Mutating a minibinder against a CarD-like protein

The target is a CarD-like/TRCF RNAP-interacting domain-containing protein from Lachnospiraceae.

Target sequence: MFEIGDYIIYGNHGVCRVEDIGGLNIPGVDQSKKCYTLQPVFSKSSTLYTPVDNDKVVMRRVISNEEALELIEQIPDISLIGVENDKQREEAYKEALRHHDCKDWIKIIKTLYVRKQERLSQGKKLTFTDEKYLNIAKDCLFGELSIAMDMNREEVEDLISERLEEVNLV

Starting minibinder, the first template: MEKVKEKLAKNGKFTVEEALEIIRAFESNGGKVHFEGNKVILESEDFSIMVFDEIENLEELKEILQ

Predicted starting complex, target first:
């Protein structure tokens, strides 16, 4: 149960702030359940409403600053996604994204960083599909961490890049 | 200091093109779109309800969606 003022992850809508909890009163909308009123943090001017018991969309609290710091310290130990062949690569990324979990986003980023280096050594760039999933994982992770740590996107990106360089360049 | 949270004021109005992209995505997943006064209301099959608070050219958007 979330409280007014909480920051949550709400599915593909990303980080939202809980603005209200109560009965829904939107003309023309037939919804009798108790709802959260959500403001997307990084989106343009819109409002989301969802039943407080909605189990069709992932809803979870943004991690704490302490949890974010612990996560960053764990980056070297987070495994890559095990992709056996190129045919299954996109499916593996989609599966990793399903739970909207920070560790899974880091797995995607690490996997695609390694793949980017491998392809660069062959004179190649990441594929369009690779770039798509890398950008999704980055947007999700950096958006959440920026709220958790009260840092702008560029500051978060720099911090994460330092940790990834330690794993891959030392 | 809450630098990022201080900067979380509204991020502006949706253009017609941006709104259409979101609306098309809702419709492709079985969602409903309707208008109530100056508001565009999207009801998703996953029980999400999204309301656009500000759109740059609402009348143009209404004409396209009719």
């Amino acid at each position: 149960m979330f409280e007014i003022g909480d920051y949550i992850i709400y599915g593909n809508h990303g980080v939202c702030r809980v603005e209200d909890i109560g009965g829904l009163n939107i003309p023309g909308v037939d919804q009798s359940k108790k709802c959260y009123t959500l403001q997307p943090v990084f989106s343009k001017s819109s409002t989301l409403y969802t039943p407080v018991d909605n189990d069709k969309v992932v809803m979870r609290r943004v991690i704490s600053n302490e949890e974010a710091l612990e996560l960053i310290e764990q980056i070297p130990d987070i495994s890559l996604i095990g992709v056996e062949n190129d045919k299954q690569r996109e499916e593996a990324y989609k599966e990793a994204l399903r739970h909207h979990d920070c560790k899974d986003w880091i797995k995607i980023i690490k996997t695609l960083y390694v793949r980017k280096q491998e392809r660069l050594s062959q004179g190649k760039k990441l594929t369009f599909t690779d770039e798509k999933y890398l950008n999704i994982a980055k947007d999700c992770l950096f958006g959440e961490l920026s709220i958790a740590m009260d840092m702008n996107r560029e500051e978060v990106e720099d911090l994460i890049s330092e940790r990834l360089e330690e794993v891959n360049l030392v | 200091m809450e630098k990022v949270k201080e900067k979380l004021a509204k991020n502006g109005k949706f253009t017609v093109e941006e709104a259409l992209e979101i609306i098309r995505a809702f419709e492709s997943n079985g969602g409903k779109v309707h208008f109530e006064g100056n508001k565009v209301i999207l009801e998703s099959e996953d029980f999400s309800i999204m309301v656009f608070d500000e759109i740059e050219n609402l009348e143009e958007l209404k004409e396209i969606l009719q």

All structures and binding changes here are computed predictions, not measurements.

Q: What happens when the binder's glutamate 45 is changed to histidine and valine 51 to phenylalanine?

A: The modelled interface deteriorates sharply, and the variant cannot be placed reliably. Glu45 had no consistent contact, but Val51 pairs its backbone with target Thr47 and rests against target Tyr49. A bulky ring may disrupt that strand pairing, though the mutations are not tested separately.

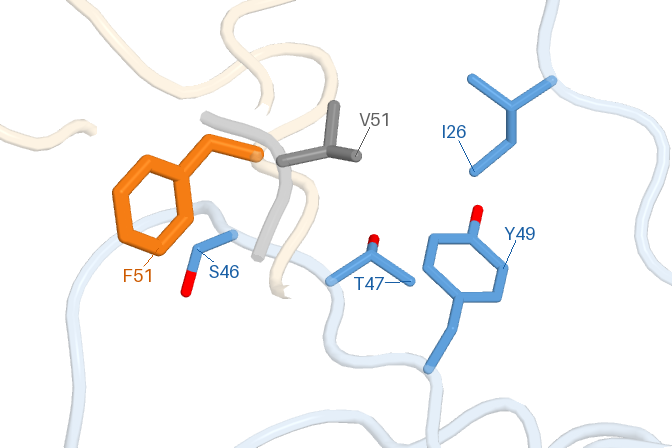
Valine 51 to phenylalanine, overlaid on the template's pose near target Ile26, Thr47 and Tyr49, with the old side chain gray, the new one orange and target residues blue. Throughout, dashed lines are the polar contacts of just the one model drawn; some don't hold up in repeat predictions, and the text doesn't count them.

Q: How does glutamate 2 to tyrosine fare with glutamate 18 to valine?

A: The modelled interaction gets weaker. Binder Tyr2 reaches target Asp139 and Cys140, but Val18, in the binder's second helix, cannot keep the salt bridge to target Lys44. Binder Gly12 and Asp53 also lose their backbone hydrogen bonds with target Ser45.

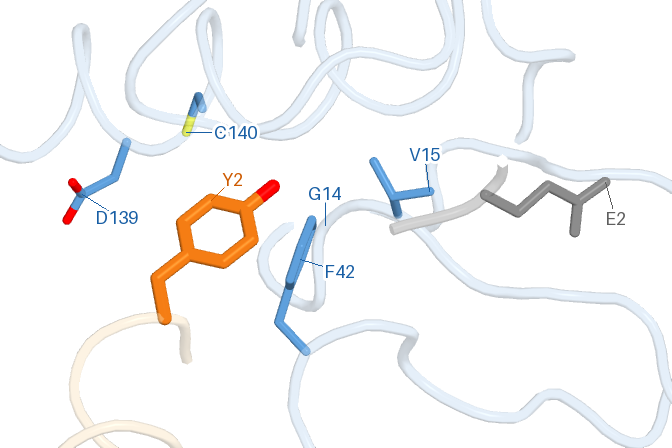
Glutamate 2 to tyrosine near target Asp139 and Cys140, with the template overlaid on the new pose.

Q: What about glutamate 18 to glutamine with glutamate 54 to glutamine?

A: This pair is expected to reduce affinity. Binder Gln54 settles against target Ser45, but the Lys44 salt bridge and the same backbone bonds disappear. Both variants lacking Glu18 share these losses, suggesting that its charge helps hold this target loop.

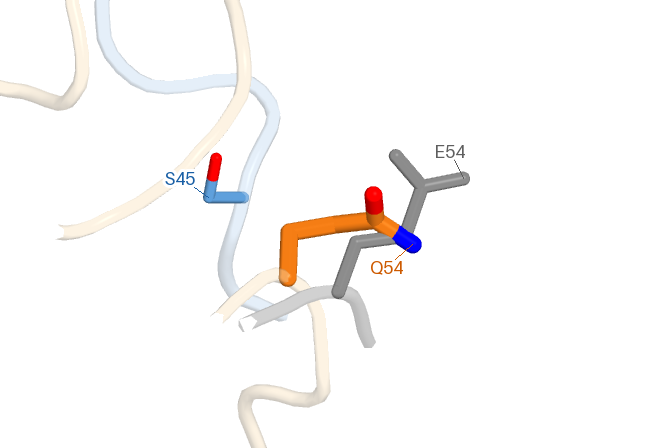
Glutamate 54 to glutamine beside target Ser45.

Q: Does lysine 5 to glutamine, in the binder's first helix, make a difference?

A: Yes, the modelled interface deteriorates. Neither side chain contacts the target consistently, so there is no direct explanation. Elsewhere, binder Ile41 leaves target Ile26, and binder Phe47 leaves target Asn54 and Lys56.

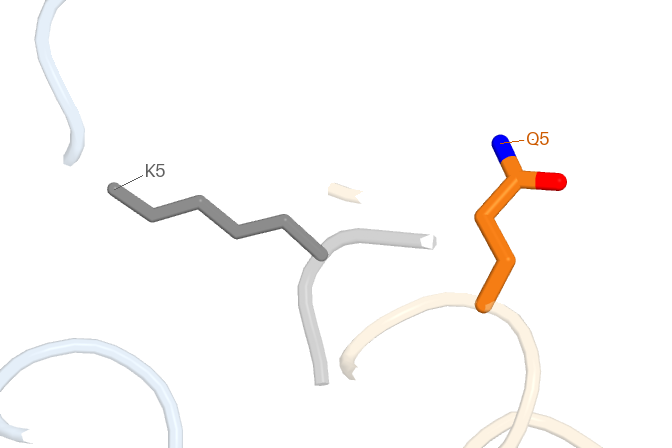
Lysine 5 to glutamine, with the template overlaid on the new pose and no target residue close enough to draw.

Q: What follows from glutamate 36 to threonine, in the binder's first strand?

A: A weaker modelled interaction. Thr36 stays against target Pro27 and adds a hydrogen bond to its backbone. However, binder Glu43 loses target Val29, and binder Phe47 loses target Asn54 and Lys56, which may outweigh the gain.

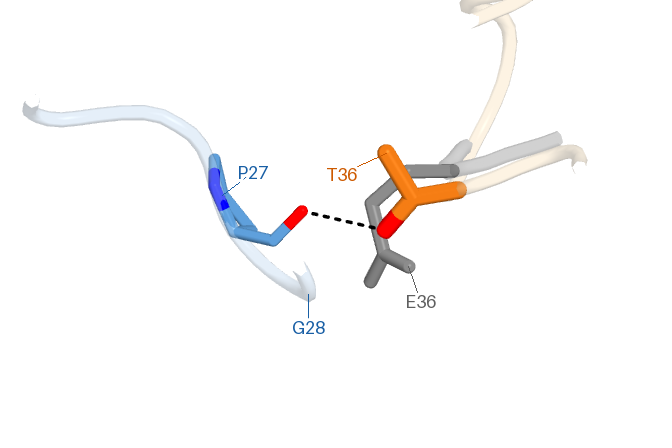
Glutamate 36 to threonine near target Pro27 and Gly28.

Q: And lysine 5 to phenylalanine?

A: It is expected to reduce affinity. The ring finds a hydrophobic partner in target Ile147, but binder Gly12 loses its backbone bond with target Ser45, and binder Asp53 loosens from target Ser45 and Ser46. The new contact may pull the binder off that segment.

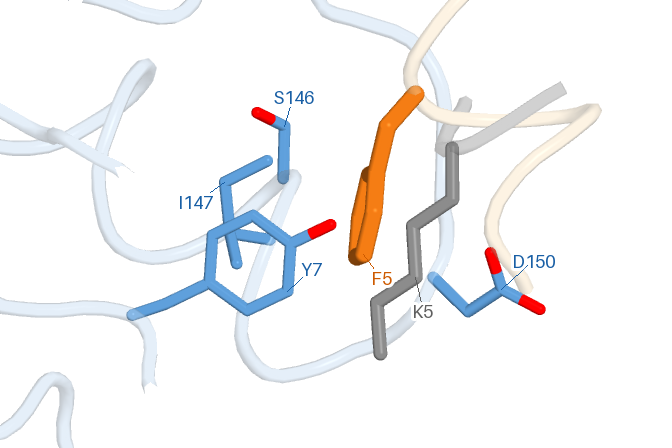
Lysine 5 to phenylalanine near target Tyr7, Ser146, Ile147 and Asp150.

Q: What is the effect of asparagine 11 to methionine with serine 48 to leucine?

A: The modelled interaction gets far weaker, leaving the binder's position uncertain. Binder Asn11 had hydrogen-bonded to the backbone of target Val41 and Ser43, and binder Ser48 to target Tyr10. Hydrophobic side chains cannot replace those bonds, and either mutation could be responsible.

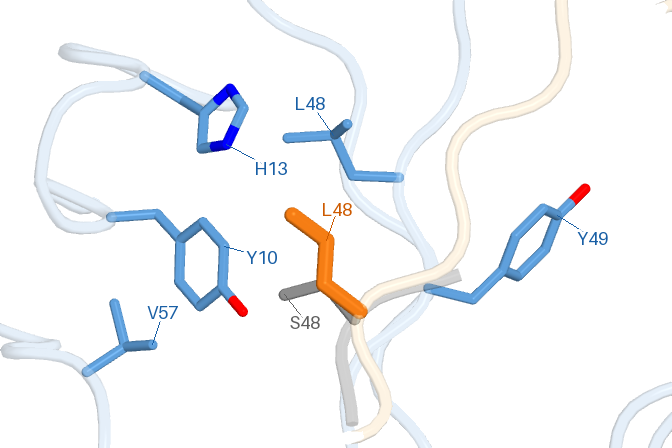
Serine 48 to leucine near target Tyr10, His13 and Leu48.

Q: How does valine 51 to isoleucine fare?

A: The modelled interface deteriorates severely, with no dependable binding arrangement. Isoleucine adds just one carbon, so the binder's fit along target Thr47 and Tyr49 appears to be very exacting.

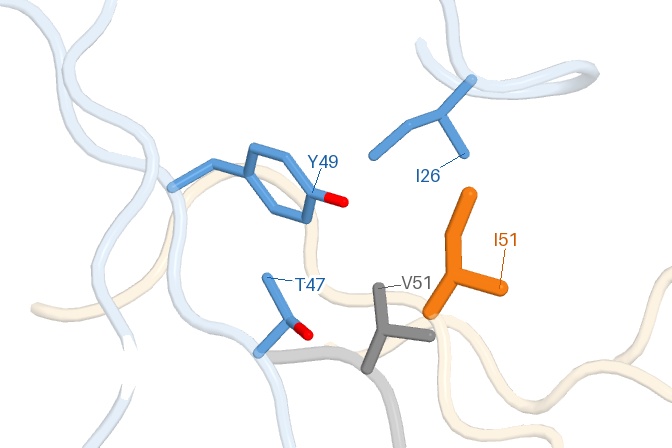
Valine 51 to isoleucine, overlaid on the template's pose near target Ile26, Thr47 and Tyr49.

Q: What does aspartate 46 to glutamate do?

A: It is expected to reduce affinity greatly, and no reliable complex emerges. Asp46, in the loop before the binder's third strand, lies against target Val57 and bonds through its backbone to target Asn54. Charge is preserved, so side-chain length or loop shape probably matters.

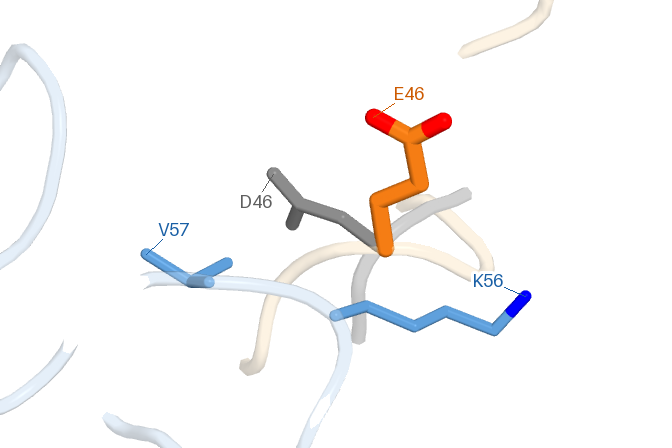
Aspartate 46 to glutamate, overlaid on the template's pose near target Lys56 and Val57.

Q: What happens with phenylalanine 47 to glutamate and aspartate 53 to isoleucine?

A: The modelled interaction becomes much weaker, and the docking is uncertain. Both ends of the binder's third strand change. Phe47 had covered target Pro51, Asn54 and Lys56, while Asp53 had hydrogen-bonded to target Ser45 and Thr47. This variant alone cannot show which matters more.

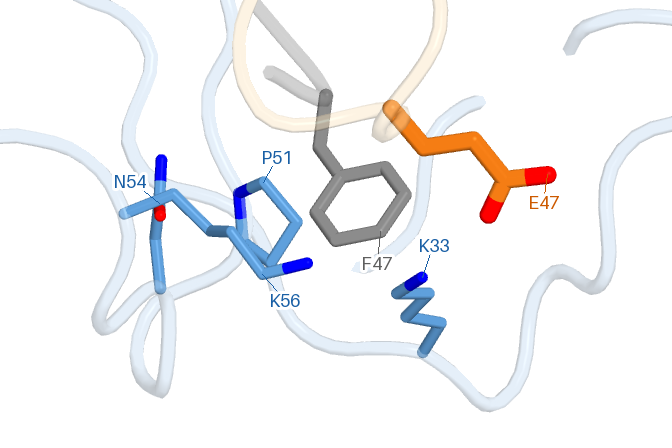
Phenylalanine 47 to glutamate near target Lys33, Pro51, Asn54 and Lys56.

Q: How about phenylalanine 52 to leucine, in that same strand?

A: The modelled interface improves, and this variant becomes the template. Both side chains only graze target Ser45 and Ser46, so the benefit is probably indirect, perhaps from how the smaller residue seats the strand. Binder residues 46 to 48 shift toward target Lys56, Lys33 and Thr50, and away from target Asn54 and Val57.

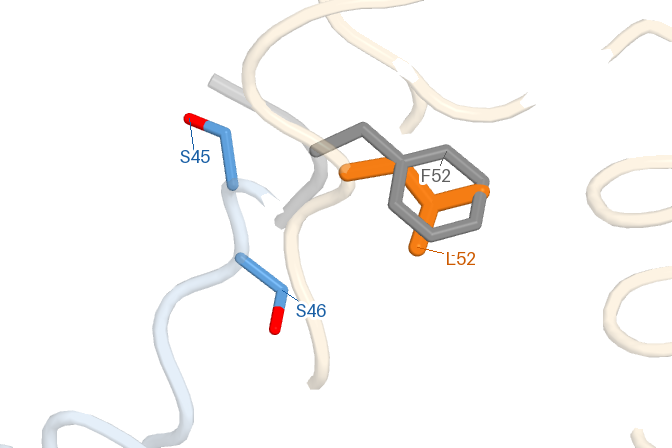
Phenylalanine 52 to leucine near target Ser45 and Ser46.

Q: What does serine 48 to valine do to this template?

A: The modelled interaction is essentially unchanged, so the mutation is not kept. Binder Ser48 here rests against target Thr50, whereas valine only brushes it and nearby residues, including Tyr10. A small nonpolar side chain seems tolerable in this setting.

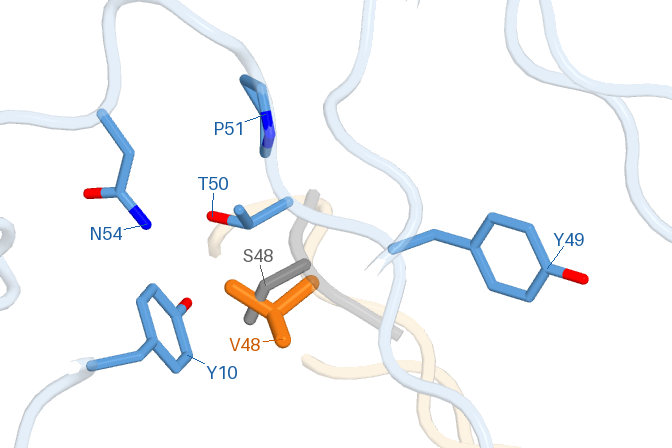
Serine 48 to valine near target Tyr10, Tyr49 and Thr50.

Q: And glutamate 36 to methionine with glutamate 54 to aspartate?

A: Expected affinity stays about level, and the template stands. Binder Met36 lies against target Pro27 as glutamate did, suggesting that this contact needs no charge. The shorter binder Asp54 keeps only a faint touch on target Ser45.

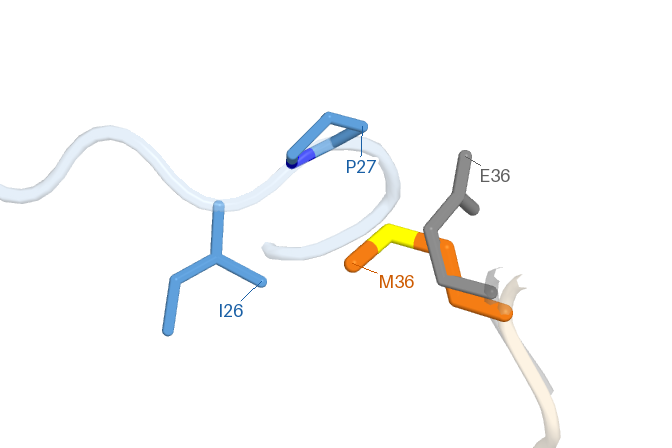
Glutamate 36 to methionine near target Ile26 and Pro27.

Q: What comes of isoleucine 49 to glutamate with valine 51 to serine?

A: The modelled interface deteriorates drastically, and the binder has no trustworthy placement. Binder Ile49 had paired its backbone with target Tyr49 and nestled among target Ile26, Val29 and Tyr49, with binder Val51 alongside. Charged and polar replacements probably suit this hydrophobic patch poorly, though their separate effects are unknown.

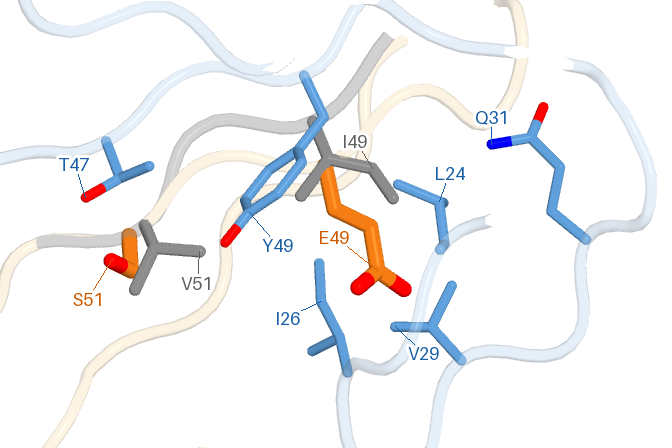
Isoleucine 49 to glutamate and valine 51 to serine, overlaid on the template's pose near target Ile26, Val29, Thr47 and Tyr49.

Q: How does lysine 5 to glutamine fare with aspartate 53 to asparagine?

A: Together they are expected to enhance affinity, and both join Leu52 in the template. Binder Gln5 now meets target Ile147. Binder Asn53 keeps hydrogen bonds to target Ser45 and Thr47 without a charge, and binder Asp46 regains target Asn54 and Val57. Gln5 alone was unfavorable in the starting design, so the gain may come from Asn53 or from the combination in this background.

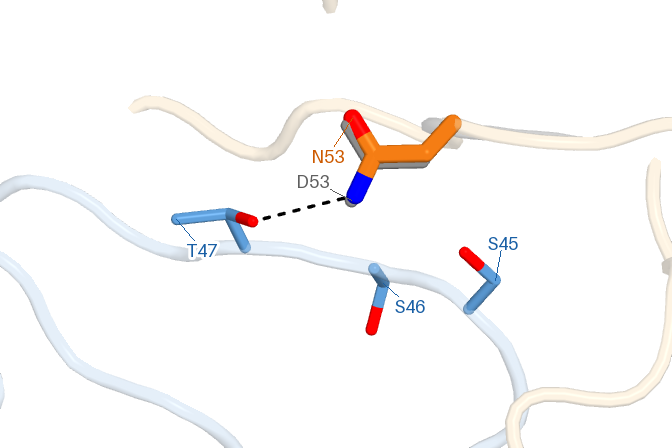
Aspartate 53 to asparagine near target Ser45, Ser46 and Thr47.

Q: What does phenylalanine 47 to glutamate do on its own?

A: The modelled interaction holds about steady, and phenylalanine stays. Binder Glu47 still touches target Pro51 and forms salt bridges with target Lys33 and Lys56, plausibly compensating for the ring. This points to Ile53 as the problem in the earlier pair, although the template has since changed.

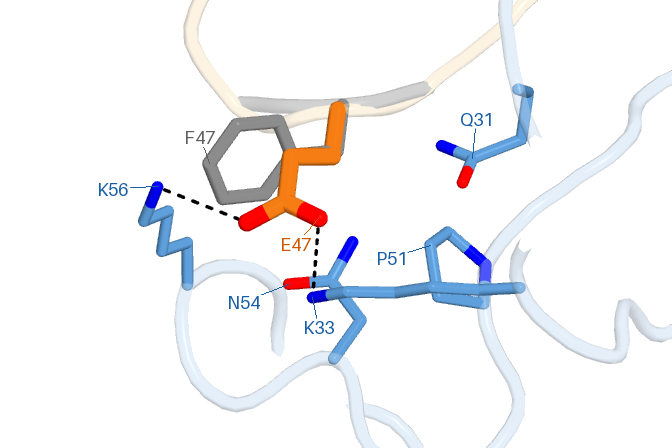
Phenylalanine 47 to glutamate near target Lys33, Pro51 and Lys56.

Q: What about glutamate 2 to lysine with phenylalanine 26 to leucine?

A: The modelled interface hardly changes, and neither is kept. Binder Glu2 and Phe26 only skimmed target Asp150 and His13, respectively, and their replacements make no lasting contact. Both positions seem peripheral.

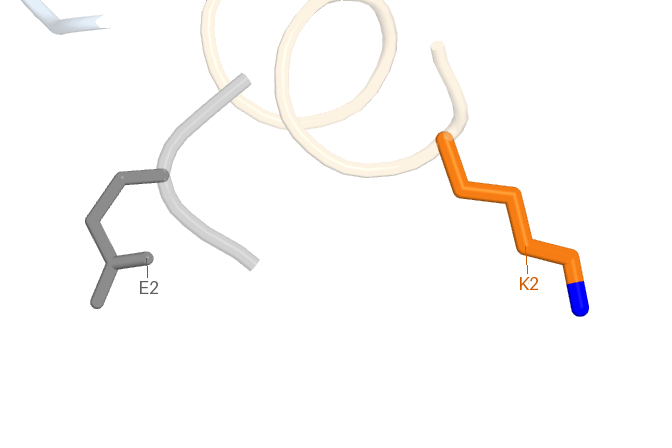
Glutamate 2 to lysine, with the template overlaid on the new pose and no target residue close enough to draw.

The best design carries lysine 5 to glutamine, phenylalanine 52 to leucine and aspartate 53 to asparagine. Its modelled interface is confident and much improved over the start.

Final sequence: MEKVQEKLAKNGKFTVEEALEIIRAFESNGGKVHFEGNKVILESEDFSIMVLNEIENLEELKEILQ

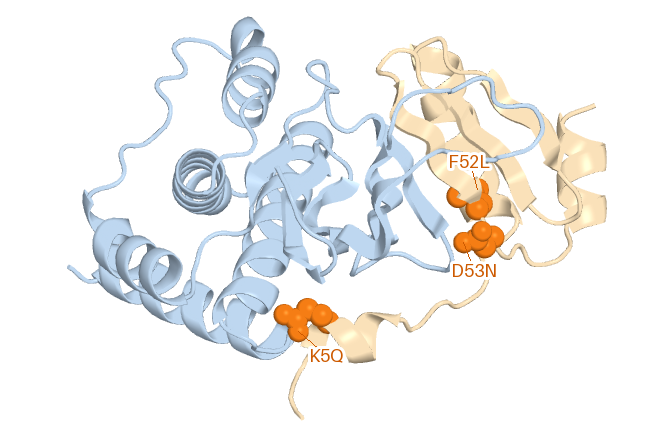
The final complex, with the target pale blue, the binder pale orange and the mutated side chains as orange spheres.

The predictions favor a binder strand paired with target Thr47 and Tyr49, with hydrophobic Ile49 and Val51 facing the patch around target Val29 and Tyr49. They favor leucine over phenylalanine at binder position 52, followed by a polar residue that bonds to target Ser45 and Thr47, with Asn53 doing best in combination with Gln5. Binder Glu18 appears to need its negative charge for target Lys44, and binder Asp46 its short side chain. Binder position 47 accepts an aromatic ring or an acid beside the target's lysines, and position 48 accepts serine or valine.

The predictions argue against replacing binder Val51, lengthening Asp46, or making the hydrogen-bonding side chains hydrophobic in pairs such as positions 11 and 48. They also discourage new peripheral contacts that come at the expense of the backbone bonds to target Ser45.